User: The target is glutathione transferase from Penaeus.

Target sequence: MADKDEEEKRKQFKEDFFPNVLEPALTRLEKRLTEKQWFVGDKLTWADFIISLGFGHVKERKPEVFEKFPAVAGHIEKVRELPKIKEWIKRRPVTPY

Starting minibinder: SRERIRALLEAIRSSDDPEEVLFHYVAQAVLVAPEFSPEDERDEARENAGITKSFMESLASSKKSEEVRRLARRLKEDAELLLELIQ

Structure prediction before any mutation:
């Protein structure tokens, strides 16, 4: 049985990875979006899609994370409202598993 | 950057916690996306999306929990969207 070991791994992950990797990354992304409209250069690039779609899942599961990152949260919504993204989201298969 | 992506995805393979899987996944996006050059951005994005799609397909068919397999299918759908848009 690995319940204690698994609980310890989850605790260490949340105590180490989130504050030391993700939170600083979100802070840098937040600062960039107060200075620029898009993440790379002056136009929409694949970086915006990759980051926005990924963090969109984080926002769906843990919206409280974005209380300190309103520009990132807004960017996620801005990308989701792009016509081609919006249409894809409407027609994509949503599997319950 | 390709080696970095694979290393982050490999960390996901050892986890059965959907929050941990998701956080490792978004970490690769933060590390990889700024390295795209304007000249190579499309090819880099296509390659990353292909690697991600194949990995998430494998994870969705694995013996992981239902929550992890469902998340993997959602992340696979994101990779498929990127591949469609990059055409």
């Amino acid at each position: 049985m690995a319940d204690k070991d698994e609980e310890e791994k989850r605790k260490q992950f949340k105590e180490d990875f989130f504050p030391n990797v993700l939170e600083p990354a979100l802070t840098r992304l937040e600062k960039r979006l107060t200075e620029k409209q898009w993440f790379v250069g002056d136009k929409l690039t694949w970086a915006d899609f990759i980051i926005s779609l990924g963090f969109g899942h984080v926002k769906e599961r843990k919206p409280e994370v974005f209380e300190k990152f309103p520009a990132v949260a807004g960017h996620i919504e801005k990308v989701r409202e792009l016509p081609k993204i919006k249409e894809w989201i409407k027609r994509r298969p949503v599997t319950p598993y | 950057s390709r080696e970095r992506i694979r290393a982050l995805l490999e960390a996901i393979r050892s986890s059965d916690d959907p929050e941990e899987v998701l956080f490792h996944y978004v970490a690769q996006a933060v590390l990889v996306a700024p390295e795209f050059s304007p000249e190579d951005e499309r090819d880099e994005a296509r390659e990353n999306a292909g690697i991600t799609k194949s990995f998430m397909e494998s994870l969705a068919s694995s013996k992981k929990s239902e929550e992890v397999r469902r998340l993997a299918r959602r992340l696979k759908e994101d990779a498929e969207l990127l591949l469609e848009l990059i055409q």

Model: All structures and binding outcomes here come from computation, not measurement.

User: In what direction, if any, would R42H/D78F/L82F move binding?

Model: Downward, by prediction. In the parent sequence, binder D78 hydrogen-bonds to target H57 and forms a salt bridge with target R92, while binder L82 rests against target F49 and L53. Phenylalanine cannot replace those polar bonds, and the added bulk may crowd the site. This design has no reliable pose, so its contacts cannot settle the cause.

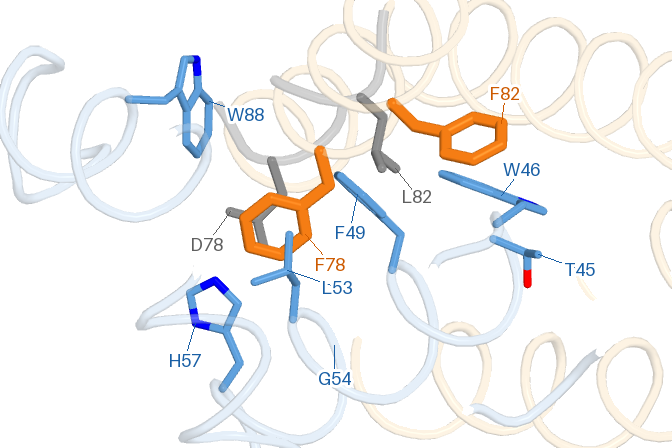
D78F and L82F near target F49, L53 and H57, with old side chains gray, new ones orange and target residues blue. Dashes in these pictures mark polar contacts in a single prediction; the text goes by what most predictions agree on, which may be fewer bonds.

User: Is E20I/E67A likely to hurt the interaction?

Model: No, it is predicted to help greatly, and this becomes the parent sequence. In binder helix 2, I20 keeps the glutamate's contact with target F13 and adds target R10. A nonpolar side chain plausibly suits that aromatic neighbor better. Binder position 67 only grazes the target before and after, though neither change is tested alone.

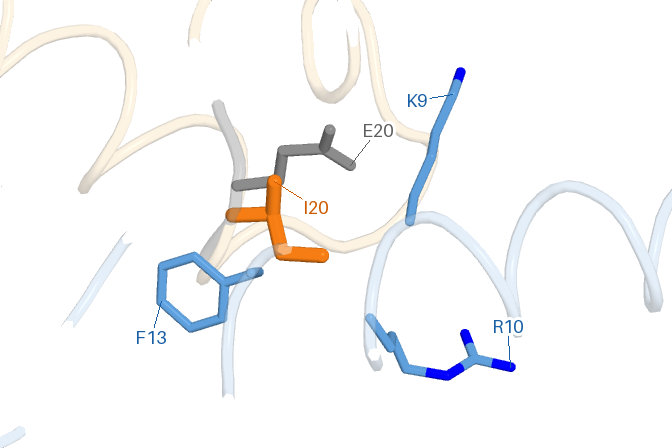
E20I beside target R10 and F13.

User: Does L22R/R70A outperform the parent sequence?

Model: No, its predicted binding is far weaker. Binder L22 sits against target H57 and V58. Arginine bonds to the backbone of target Y97, but leaves V58 and brings its positive charge near target R61. Binder A70 also gives up the hydrogen bond R70 makes to Y97.

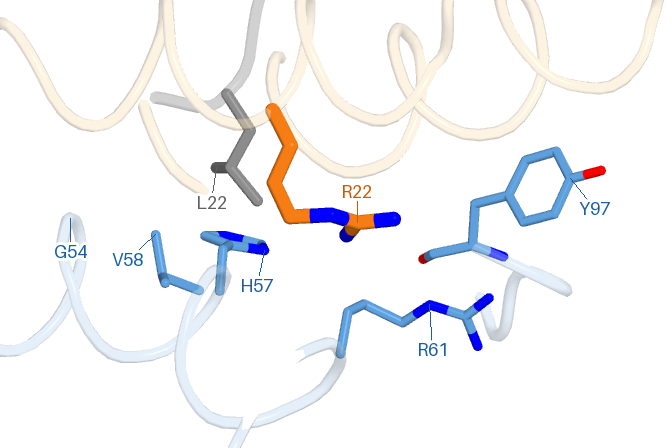
L22R among target H57, V58, R61 and Y97.

User: L22R/F36D/L81F: keep or toss?

Model: Toss; modelled binding worsens sharply. Binder R22 hydrogen-bonds to target H57 and Y97 but again abandons V58. In a binder loop, aspartate loses the hold F36 has on target A47 and I50. Binder F81 adds target I85 to leucine's contact with W88, but the lost nonpolar packing probably matters more.

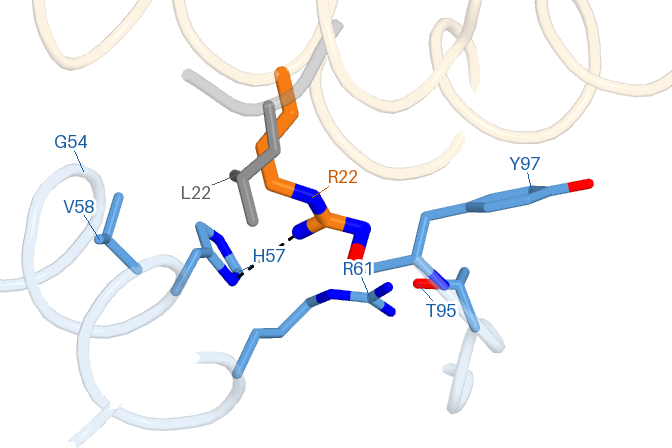
L22R near target H57, V58 and Y97.

User: Will the target be bound less tightly after L22R/L81F?

Model: Yes, much less tightly in the prediction, even with binder F36 intact. Binder F81 reaches target L53, I85 and W88, while R22 again trades target V58 for a position near the positive R61. The arginine, common to these recent losses, is the likelier cause.

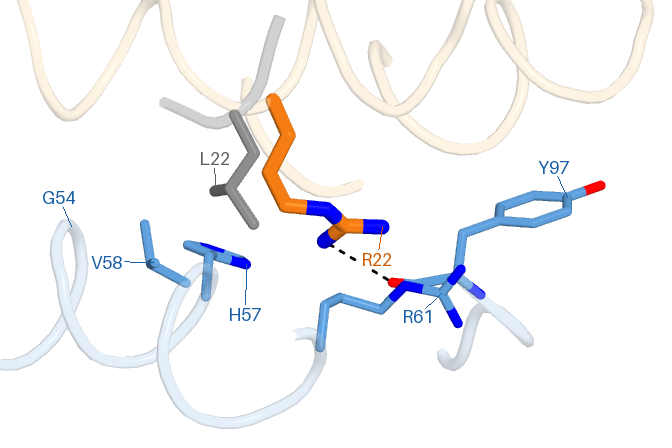
L22R beside target H57, V58 and R61.

User: Is A27L/S37P predicted to strengthen or weaken binding?

Model: To weaken it greatly. Binder position 27 touches target F17 as either residue, and proline at 37 gains target W46, so these contacts don't explain the drop. Leucine may be too large there, or proline may constrain the loop awkwardly.

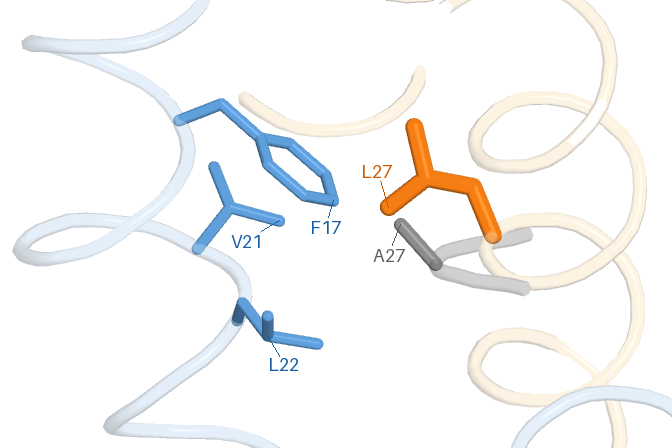
A27L next to target F17, V21 and L22.

User: Which way would F23E/A45G/L81F move binding?

Model: Upward, by prediction, making this the parent sequence. Binder F23 lies across a largely nonpolar patch including target F13, F18 and V58. Glutamate covers less, touching target F17 and L22, but forms a salt bridge with K62. Binder G45 nearly lets go of target W46, and F81 adds target I85 alongside W88. The charge pair and the larger ring may both contribute.

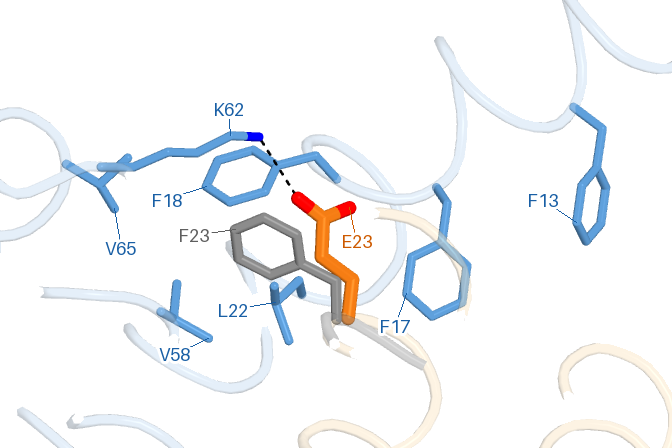
F23E among target F17, L22 and K62.

User: Is L22R/N48V/L82V likely to hurt the interaction?

Model: Yes, the predicted harm is large, and the binder shifts on the target. Binder R22 has no stable partner, V82 loses leucine's contact with target L53, and V48 moves from target I50 to R32, F39 and V40. Losing both leucines may unseat helices 2 and 4.

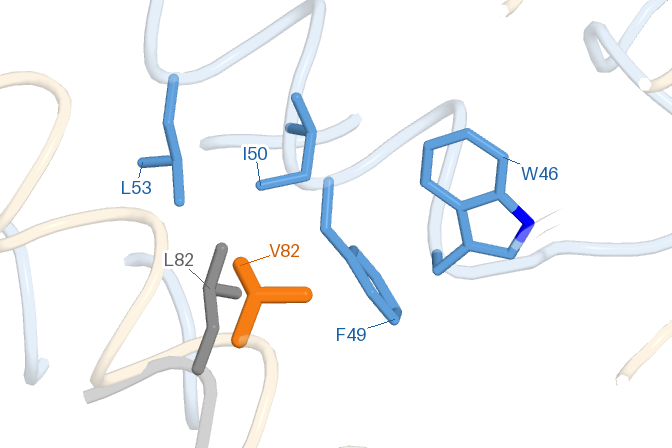
L82V near target W46, F49, I50 and L53.

User: Does L22K/H24G/D78E outperform the parent sequence?

Model: No, it is expected to bind far worse. Like arginine, lysine at binder position 22 reaches target Y97 and leaves V58. Glycine removes the binder H24 ring from target F13 and F17, and may loosen the helix. Binder E78 keeps the bonds to target H57 and R92 but loses aspartate's hydrogen bond to W88.

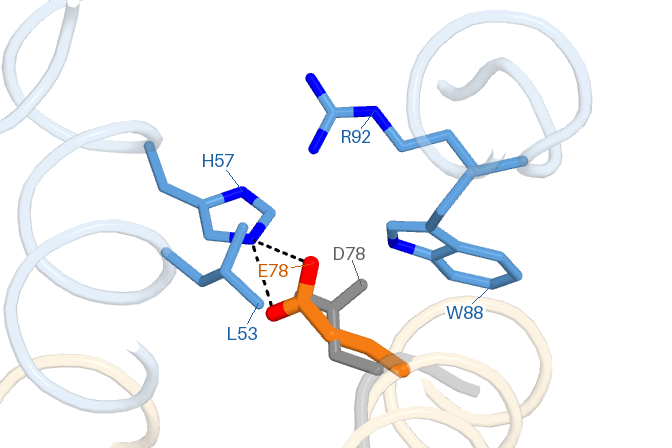
D78E among target H57, W88 and R92.

User: A33I/P34E/L71V: keep or toss?

Model: Keep; predicted binding improves, and this becomes the parent sequence. Binder I33 retains alanine's contacts with target A47, I50 and I51 and extends to F39, apparently filling spare nonpolar space. Binder E34 replaces a barely engaged proline with a salt bridge to target R28. Binder position 71 stays against target Y97. The credit cannot be divided among them.

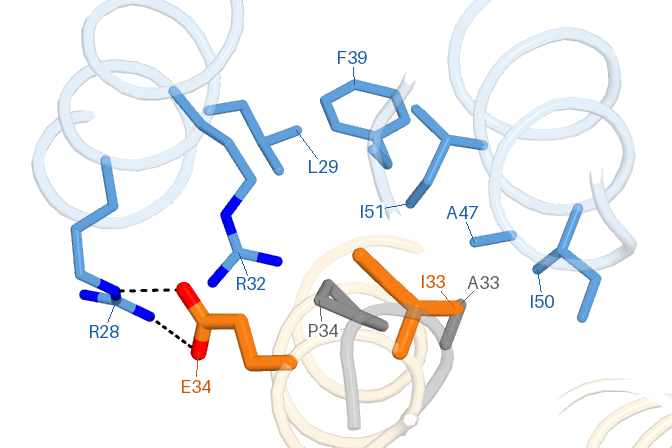
A33I and P34E near target R28, F39, I50 and I51.

User: Will the target be bound less tightly after E19K/I86T?

Model: Yes, far less tightly in the model, though the contacts hardly change. Binder E19 only brushes target K62 and Y97, and lysine settles against Y97. Binder T86 still meets target W46 and F49. Positive charge may be unwelcome near K62, and threonine offers the aromatic rings less nonpolar surface than isoleucine.

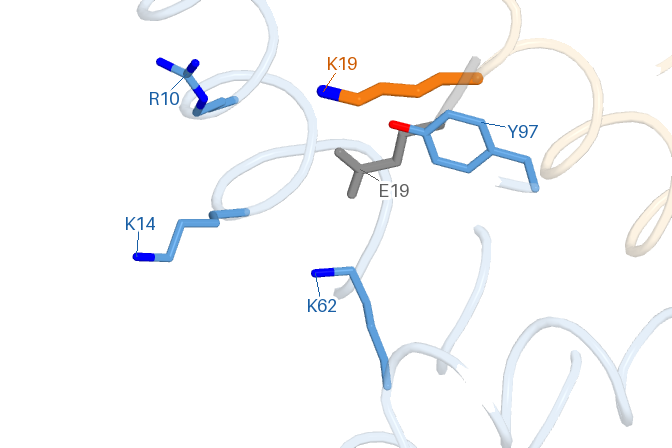
E19K near target K14, K62 and Y97.

User: Is L22Y/F36W/F81Q predicted to strengthen or weaken binding?

Model: To weaken it. Binder Y22 keeps target H57 and V58 and bonds to the backbone of L53 and G54. Binder W36 swaps target V40 for W46. Binder Q81 gains a hydrogen bond to target R91 but loses I85. The new polar bonds seem not to repay the altered packing.

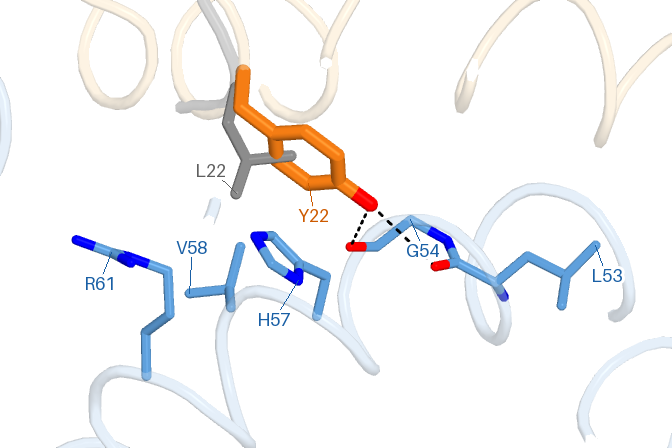
L22Y beside target L53, G54, H57 and V58.

User: In what direction would E19Q/R74I move binding?

Model: Steeply downward, by prediction, with no trustworthy pose to inspect. In the parent sequence, binder R74 lies against target H57 and hydrogen-bonds to the Y97 backbone, despite the like charge of R92 nearby. Isoleucine's side chain cannot make that bond, and glutamine removes the binder's charge near target K62. Either could matter.

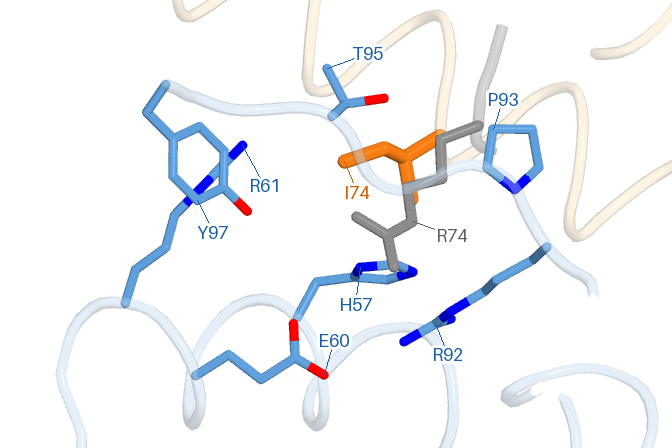
R74I near target H57, R92 and Y97.

User: Is E23D/H24D/A49M likely to hurt the interaction?

Model: Yes, severely, according to the prediction. The shorter binder D23 keeps the salt bridge with target K62 but loses F17. Binder D24 also leaves F17 and scarcely reaches target F13. Binder M49 adds target I50 to its W46 contact, but uncovering the phenylalanines probably costs more.

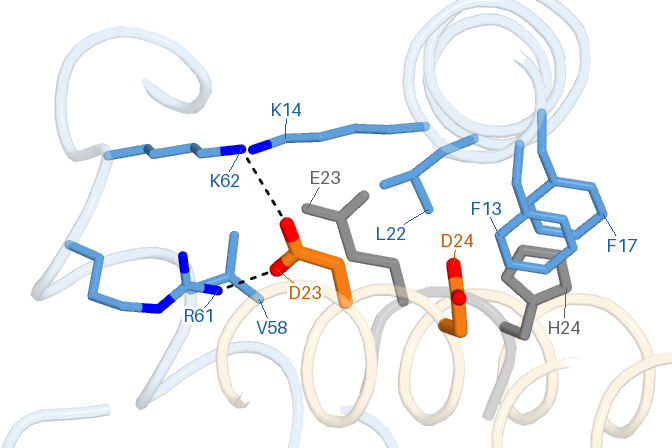
E23D and H24D near target F13, F17 and K62.

User: Does E19W/V26Y/L75R outperform the parent sequence?

Model: No, modelled binding falls far short. Binder W19 gains packing on target F13, K62 and Y97, but binder E23 loses its bridge to K62. Binder Y26 loses valine's contact with target G54, where a large ring may not fit. Binder position 75 remains marginal as arginine.

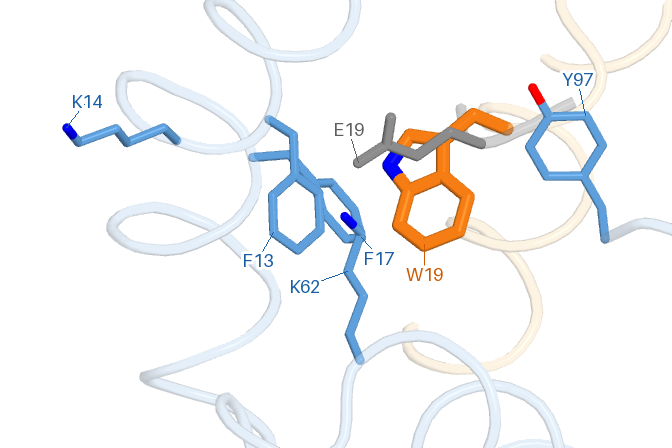
E19W among target F13, K62 and Y97.

User: H24Y/S37I/F81L: keep or toss?

Model: Toss; predicted binding is much worse. Binder Y24 keeps target F13 and F17 and adds a bond to the K9 backbone, while L81 still meets target I85 and W88. Binder I37, like serine, hardly engages, but its neighbor F36 loses target A47 and I50. A disturbed loop is one possible cause.

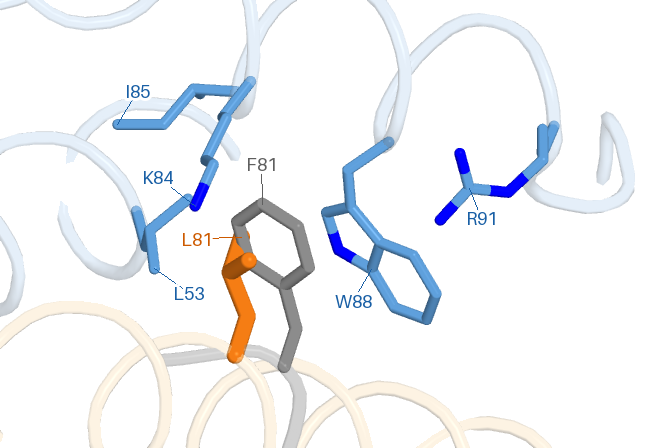
F81L beside target I85 and W88.

User: Will the target be bound less tightly after E41V/F81L?

Model: Yes, less tightly, by prediction. In binder helix 3, V41 packs against target V40, T45 and W46 but loses glutamate's hydrogen bond to the W46 backbone. Binder L81 keeps phenylalanine's partners with a smaller side chain. This drop is milder than the previous design's, suggesting that F81L does not explain all of that one.

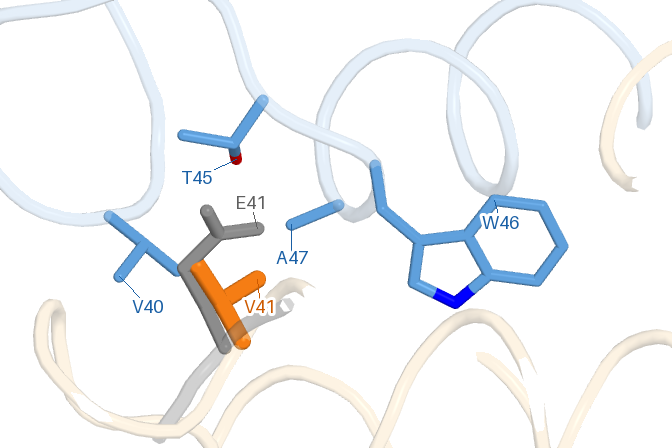
E41V near target V40, T45 and W46.

User: Is A27G/I33Y predicted to strengthen or weaken binding?

Model: To weaken it considerably. Binder G27 loses alanine's contact with target F17 and may destabilize helix 2. Binder Y33 reaches target L29 and V40 but leaves I50, as does binder F36, so the ring may be too large for the space isoleucine fills.

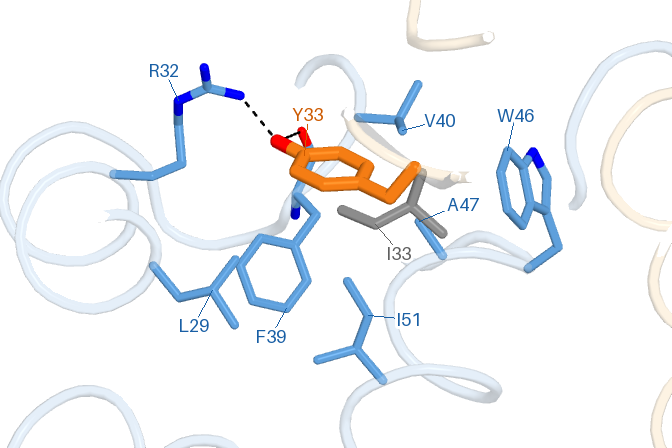
I33Y among target L29, F39, V40 and I51.

User: Which design is best overall?

Model: The one carrying E20I/F23E/A33I/P34E/A45G/E67A/L71V/L81F. Its modelled interface is confident, and its predicted binding is far better than the starting design's.

Final sequence: SRERIRALLEAIRSSDDPEIVLEHYVAQAVLVIEEFSPEDERDEGRENAGITKSFMESLASSKKSEAVRRVARRLKEDAEFLLELIQ

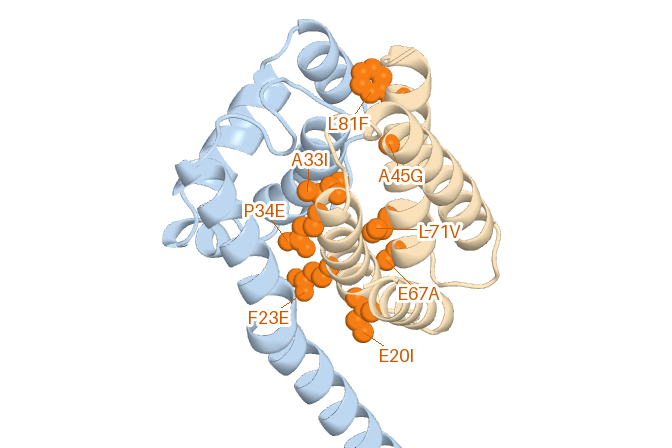
The whole final complex, target pale blue and binder pale orange, with side chains that differ from the start as orange spheres.

User: What does this target want from a binder?

Model: The predictions favor closely fitted nonpolar packing edged with polar bonds, although changes come in groups and individual roles are inferred. In binder helix 2, that means leucine at 22 against target H57 and V58, valine at 26 over G54, and isoleucine at 33 between F39 and I50. Binder H24 and A27 cover target F17, and the loop's F36 covers I50. From helix 4 onward, binder F81 meets target I85 and W88, while L82 and I86 meet W46 and F49.

The favored polar pairs are binder E23 with target K62, binder E34 with target R28, and binder D78 with target H57, W88 and R92. Binder E41 and R74 bond to the target backbone at W46 and Y97, respectively. Binder I20 and E19 are worth keeping too, although neither has a firm final contact to explain why.

The predictions argue most consistently against positive charge at binder position 22. Designs also fare worse when they replace binder E19, H24, A27 or S37, put tyrosine at 26 or 33, or trade nonpolar packing for extra hydrogen bonds.